# Nanobody design against ribosomal protein L7

Target, 50S ribosomal protein L7 from Acholeplasmataceae: MKRLKDTCSPLNLGLAYRAKKLVHGTENSLTAIKSKQATLVIIAADASANTIKKITDKAQFYQIDYLIGFETKILSKAIGKSNIKVVSLLDEGFKKMFI

Starting nanobody, numbered sequentially: DVQLVESGGGLVQPGGSLRLSCAASGRTVSTAATGWFRQAPGKAREFVVAILPSGITLDAVSLEGRFTISRDNAKNTVYLQINSLRPEDTAVYYCASGLNPLVHVSGGQLRIDYWGQGTLVTVSS

In silico complex, binder last:
Amino acid sequence: MKRLKDTCSPLNLGLAYRAKKLVHGTENSLTAIKSKQATLVIIAADASANTIKKITDKAQFYQIDYLIGFETKILSKAIGKSNIKVVSLLDEGFKKMFI
Amino acid sequence: DVQLVESGGGLVQPGGSLRLSCAASGRTVSTAATGWFRQAPGKAREFVVAILPSGITLDAVSLEGRFTISRDNAKNTVYLQINSLRPEDTAVYYCASGLNPLVHVSGGQLRIDYWGQGTLVTVSS
């Protein structure tokens, strides 16, 4: 059983985005999950039930870790966008900053 | 101090149903993710189902929707409804509560701050 790390911060999403190790949006995340490129999927806590279920069902099926946390505004601001409810990390190093 | 007390376990026949209860004290169940895990003999503890503060529920896909969580805020209690019971569902079932609605699925784990003591469910004819 793992605790969240001290580096579990929206600021690290900005780093991942600038390093091209993050995709955002539901469809991009589903693609990354299905290709097993995603190392961690982060879903906003205020995302719709349909979005949460769709992403988590696929992540479970493909054995991709996921985290439900941060609000849409926080995820969006972290990468300089608006209305971002889902992001996917593409790098094991960045994943380890969260879990 | 937070306590989670499970009840409702017992011996049931295959194909049957069972409802487990988790009464919480020291914490309001609607303010944190609360869920159920299970541990079969000799196996790792695995995620079954959770309910988020928002009321959204999550379940383990491998359990084929046979496990349903619900919450009664007036009684500060969560329930696990188990349908179509199979021998492989035999396990100790744990109620668990975490901080913030955070779900981690690597190995089927949630981030968990508090565990109940468990209630045994045995499925055999």
């Amino acid at each position: 059983m793992k605790r969240l790390k001290d580096t579990c911060s929206p600021l690290n999403l900005g780093l991942a985005y600038r390093a091209k190790k993050l995709v955002h949006g539901t469809e991009n995340s589903l693609t990354a999950i299905k290709s097993k490129q995603a190392t961690l999927v982060i879903i906003a806590a205020d995302a719709s039930a349909n979005t949460i279920k769709k992403i988590t069902d696929k992540a479970q099926f493909y054995q991709i870790d996921y985290l439900i946390g941060f609000e849409t505004k926080i995820l969006s601001k972290a990468i300089g966008k608006s209305n971002i409810k889902v992001v996917s990390l593409l790098d094991e190093g960045f994943k380890k900053m969260f879990i | 101090d937070v306590q989670l007390v499970e009840s409702g376990g017992g011996l049931v026949q295959p194909g049957g149903s069972l409802r487990l209860s988790c009464a919480a004290s020291g914490r309001t169940v609607s303010t944190a993710a609360t869920g159920w895990f299970r541990q079969a003999p000799g196996k790792a503890r695995e995620f079954v189902v959770a309910i988020l503060p928002s009321g959204i529920t999550l379940d383990a896909v491998s359990l084929e929707g046979r496990f349903t969580i619900s919450r009664d805020n007036a009684k500060n209690t969560v329930y696990l409804q188990i349908n179509s019971l199979r021998p492989e569902d035999t396990a100790v079932y744990y109620c668990a509560s975490g901080l913030n609605p955070l779900v981690h699925v690597s190995g089927g784990q949630l981030r968990i701050d508090y565990w109940g003591q468990g209630t045994l469910v045995t499925v055999s004819s």

All structures here are computed, so every binding effect is a prediction rather than a measurement.

## Trial 1: I56L+V103T

Problem: Is the nanobody a worse binder after I56L+V103T than the baseline, our starting design?

Solution: Yes, it is predicted to bind worse. Binder Ile56 in CDR2 changes shape, and Val103 in CDR3 gains a hydroxyl. Neither design docks convincingly, so contacts cannot explain the drop. The baseline stays.

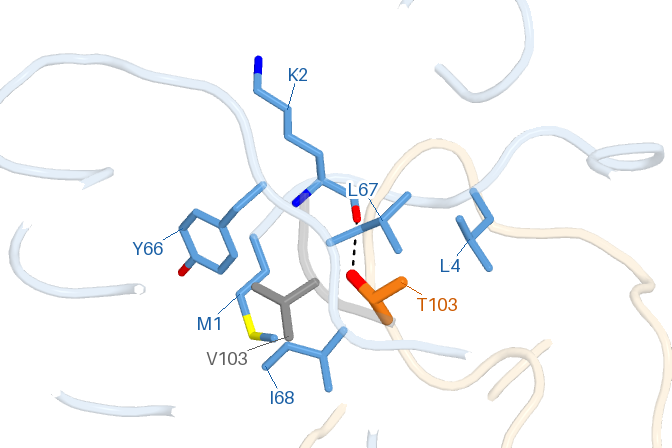
V103T near target Leu4, Tyr66, Leu67 and Ile68, with old side chains gray, new ones orange and target residues blue. Here and below, any dashes link polar atoms that lie close in one sampled model; only those that persist from model to model count as bonds in the text.

## Trial 2: L58A+D59G

Problem: Will the target be bound less tightly after L58A+D59G?

Solution: Yes, less tightly, the prediction says. CDR2 loses nonpolar bulk and a charge, and glycine may loosen it, but the placement remains uncertain. Both changes are dropped.

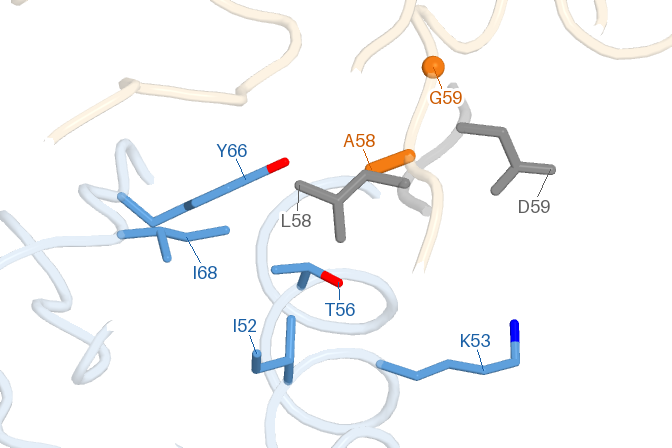
L58A+D59G near target Ile52, Lys53, Thr56 and Ile68.

## Trial 3: V103D+R111Y

Problem: Could V103D+R111Y boost affinity?

Solution: No, it is expected to reduce binding. CDR3 gains an acid and trades a positive charge for an aromatic ring, with no reliable interface to interpret. The baseline stays.

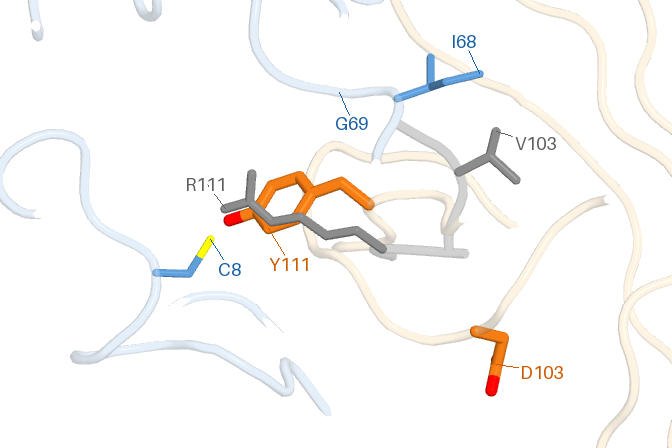
V103D+R111Y near target Cys8, Ile68 and Gly69, with the old binder overlaid on the new pose.

## Trial 4: I56P+S106D

Problem: Does I56P+S106D make a worse binder than the baseline?

Solution: Yes, predicted binding is worse. Proline constrains the CDR2 backbone and aspartate adds charge to CDR3, but no dependable pose emerges. Neither is kept.

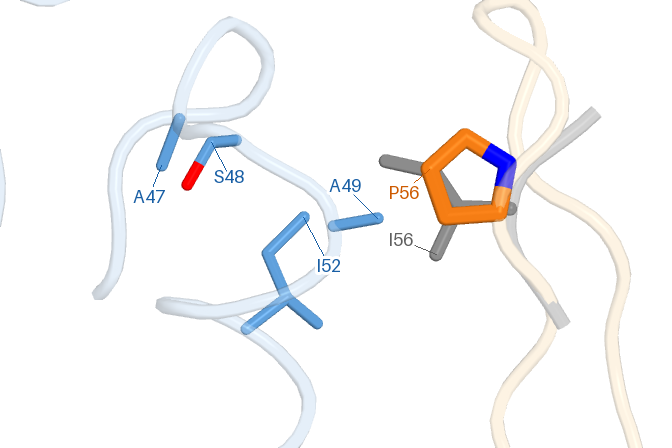
I56P near target Ala47, Ser48, Ala49 and Ile52.

## Trial 5: I56M+V103F

Problem: Will the target be held less tightly after I56M+V103F?

Solution: Yes, the modeled hold weakens. Flexible methionine and bulky phenylalanine keep both sites nonpolar, yet the docking stays unresolved. The baseline stands.

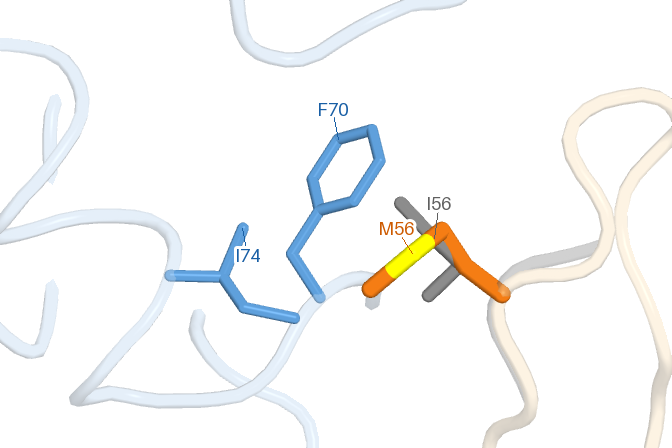
I56M near target Phe70 and Ile74, with the old binder overlaid on the new pose.

## Trial 6: S106R+I112F

Problem: Could S106R+I112F strengthen binding?

Solution: No, it is predicted to weaken it. Both CDR3 side chains grow, one becoming charged and one aromatic, without establishing trustworthy contacts. Both are discarded.

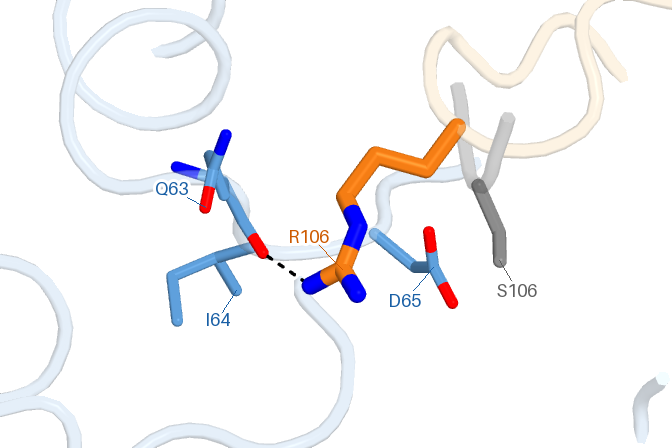
S106R near target Gln63, Ile64 and Asp65.

## Trial 7: I56L+L58F

Problem: Is the nanobody a worse binder after I56L+L58F?

Solution: Yes, computed binding is worse. Reshaping these nonpolar CDR2 residues leaves the pose in doubt and the cause unknown. The starting design remains the baseline.

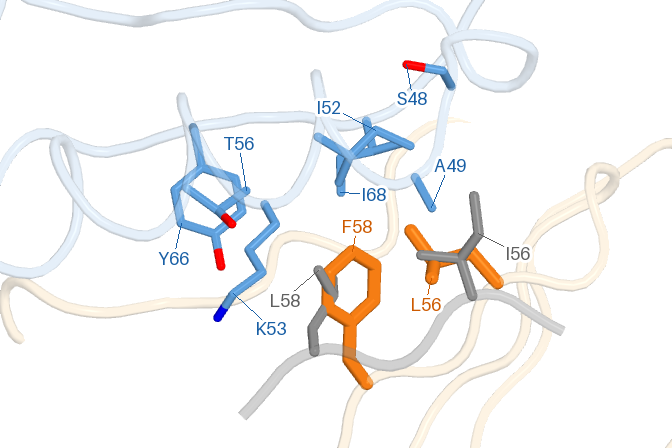
I56L+L58F near target Ala49, Ile52, Thr56 and Ile68.

## Trial 8: H104I+I112L

Problem: Will the target be bound less tightly after H104I+I112L?

Solution: No, far more tightly, by prediction. A credible pose appears, with CDR3 Ile104 nestled against target Leu4, Leu67 and Ile99. Isoleucine plausibly suits this oily patch better than polar histidine. Binder Leu112 makes no lasting contact, but could influence the loop's shape, so neither change earns sole credit. This becomes the baseline.

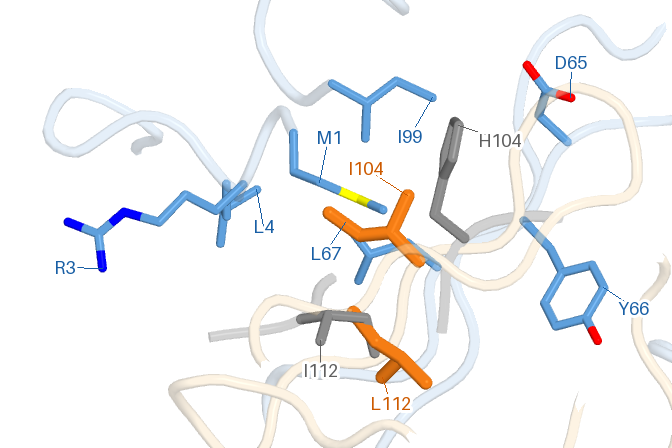
H104I+I112L near target Arg3, Leu4, Leu67 and Ile99.

## Trial 9: L99I+L112R

Problem: Could L99I+L112R boost affinity?

Solution: No, predicted binding falls sharply, and the pose becomes unreliable. Neither CDR3 leucine touches the target consistently in the baseline, so contacts do not explain this. Altered branching or added charge may disturb the loop itself. Both leucines stay.

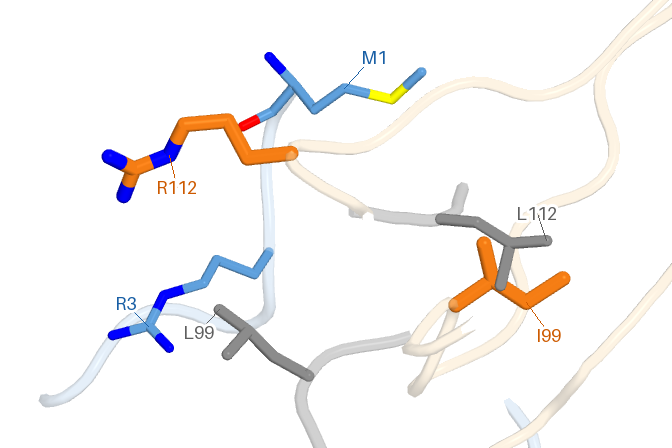
L99I+L112R near target Met1 and Arg3, with the variant overlaid on the earlier pose.

## Trial 10: V103F+L112F

Problem: Does V103F+L112F give a worse binder than the baseline?

Solution: Yes, a far worse one in the model. Binder Val103 rests against target Ile68 and shares a backbone hydrogen bond with it, while Leu112 has no regular partner. With both phenylalanines, no clear pose survives. The rings may crowd the strand pairing or distort CDR3. The baseline stays.

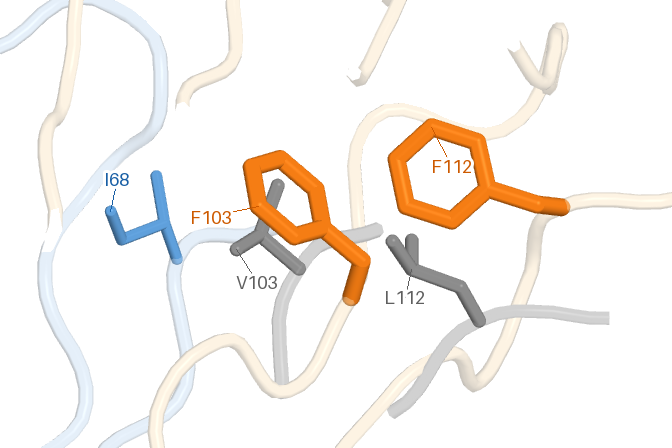
V103F+L112F near target Ile68.

## Trial 11: I104L+S106G

Problem: Will the target be held less tightly after I104L+S106G?

Solution: Yes, far less tightly, the prediction says. In the baseline, Ile104 covers target Leu4, Leu67 and Ile99, and Ser106 hydrogen-bonds to target Asp65. The variant has no convincing placement. Leucine and glycine both favor extended strands less than the residues they replace, so either may unsettle CDR3. Neither is kept.

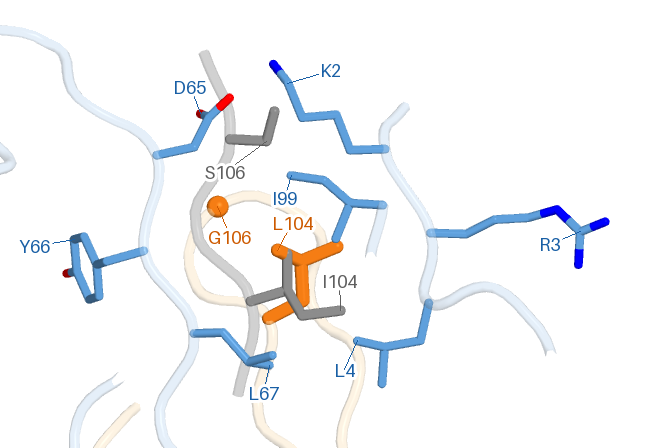
I104L+S106G near target Leu4, Asp65, Leu67 and Ile99.

## Trial 12: S106I+R111L

Problem: Could S106I+R111L strengthen binding?

Solution: Yes, it is predicted to. Binder position 106 trades its hydrogen bond to target Asp65 for packing against Asp65 and Ile99. Binder Arg111 only grazes target Ile99, whereas Leu111 leans on target Lys2. Added nonpolar contact, or less positive charge near the target's basic N-terminus, may outweigh the packing lost between binder Leu102 and target Gly69, and binder Ile104 and target Leu67. The pair joins the baseline.

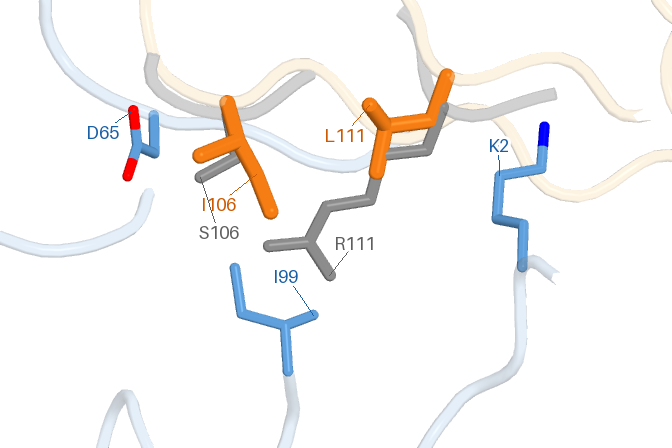
S106I+R111L near target Lys2, Asp65 and Ile99.

## Trial 13: D59V+L99E

Problem: Is the nanobody a worse binder after D59V+L99E?

Solution: No, it is predicted to bind better. CDR2 Asp59 gives up a salt bridge with target Lys53 and a backbone hydrogen bond to Gln60, which Val59 merely brushes. Framework residues take over: Glu64 pairs with Lys53, while Val61 packs against Gln60 and hydrogen-bonds to it through the backbone. In CDR3, Leu99 skims target Met1, and Glu99 has no stable contact. The gain may therefore be indirect, through a better seating on the target helix. Both changes enter the baseline.

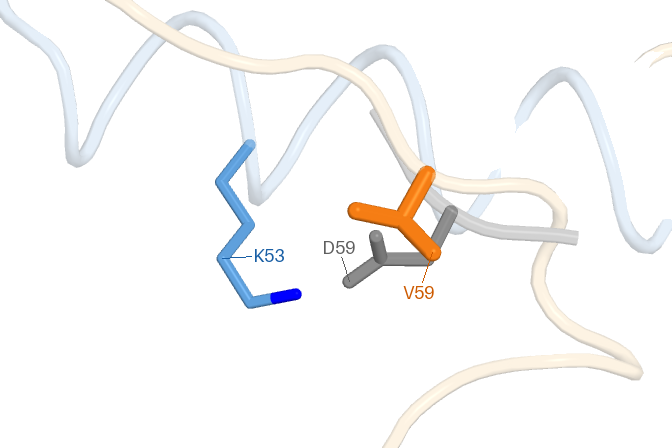
D59V near target Lys53.

## Trial 14: V105R+G107N

Problem: Will the target be bound less tightly after V105R+G107N?

Solution: Yes, far less tightly in the model. Binder Val105 packs on target Tyr66 and pairs with its backbone. Arg105 instead lies against target Asp65 and Ile99, forming a salt bridge with Asp65 but approaching the like-charged Lys95. Binder Gly107's backbone hydrogen bond to Asp65 dwindles to a glancing touch with asparagine. The new salt bridge apparently cannot repay these losses. The baseline stays.

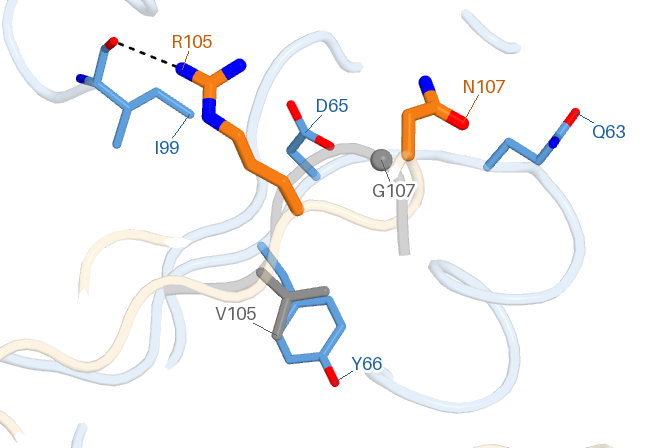
V105R+G107N near target Asp65, Tyr66 and Ile99.

## Trial 15: V59I+I106W

Problem: Could V59I+I106W boost affinity?

Solution: No, predicted binding stays about level. Binder position 59 loses its faint touch on target Gln60. Trp106 keeps isoleucine's contacts with target Asp65 and Ile99 and also reaches Arg3. However, Arg3 loses packing from binder Ile104 and Asp113, and a backbone hydrogen bond from Leu111. The ring seems to exchange contacts rather than add to them. The baseline is retained.

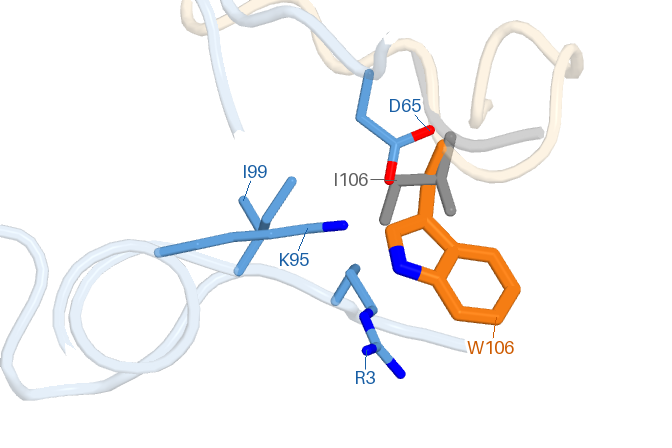
I106W near target Arg3, Asp65, Lys95 and Ile99.

## Trial 16: L52F+L112Y

Problem: Does L52F+L112Y make a worse binder than the baseline?

Solution: Yes, predicted binding is far worse. CDR2 Leu52 lightly touches target Ile68, whereas Phe52 meets Ala45 as the pose shifts. Binder Tyr112 loses leucine's slight contact with target Arg3. Although binder Leu111 gains packing on Lys2, framework Val61 and Glu64 let go of target Gln60 and Lys53. The added bulk may lever the nanobody off the helix. Both changes are dropped.

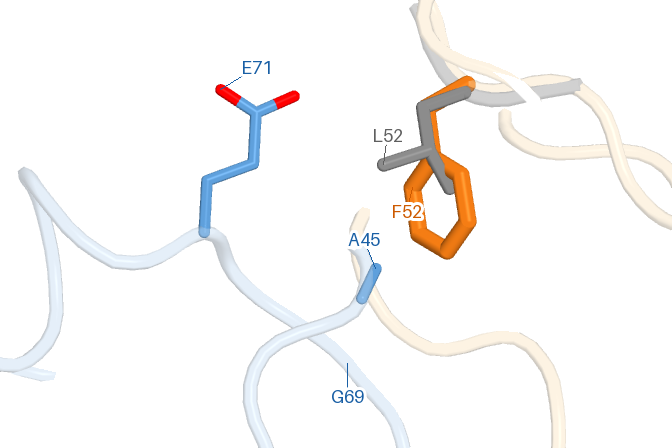
L52F near target Ala45, Gly69 and Glu71, with the old binder overlaid on the new pose.

## The resulting design

The best design comes from trial 13 and carries D59V+L99E+H104I+S106I+R111L+I112L. It has a confidently modeled interface and is predicted to bind far better than the start.

Final sequence: DVQLVESGGGLVQPGGSLRLSCAASGRTVSTAATGWFRQAPGKAREFVVAILPSGITLVAVSLEGRFTISRDNAKNTVYLQINSLRPEDTAVYYCASGENPLVIVIGGQLLLDYWGQGTLVTVSS

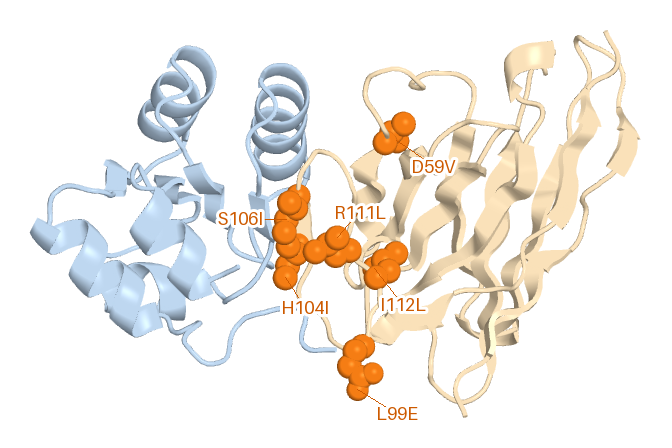
The final complex, with the target pale blue, the binder pale orange and changed side chains as orange spheres.

## What this target wants

The predictions favor a CDR3 that pairs with the target's strand: binder Val103 with Ile68, Val105 with Tyr66, and Gly107 with Asp65 just beside it. Branched nonpolar side chains suit this stretch. Binder Ile104 and Ile106 share target Ile99, and Leu102 and Ile104 cover target Leu4. Target Arg3 takes a salt bridge from binder Asp113 and a backbone hydrogen bond from Leu111.

On the target helix, the models favor nonpolar binder Ile56 against Ala49 and Ile52, Val61 against Gln60, and acidic Glu64 opposite Lys53. Nearby, binder Leu58 adds packing on target Ile68.

Changes come in pairs, so individual blame is uncertain. Still, the predictions argue against aromatic rings at binder positions 52, 103 and 112, arginine at 105 or 112, and trading backbone hydrogen bonds along the strand for a salt bridge.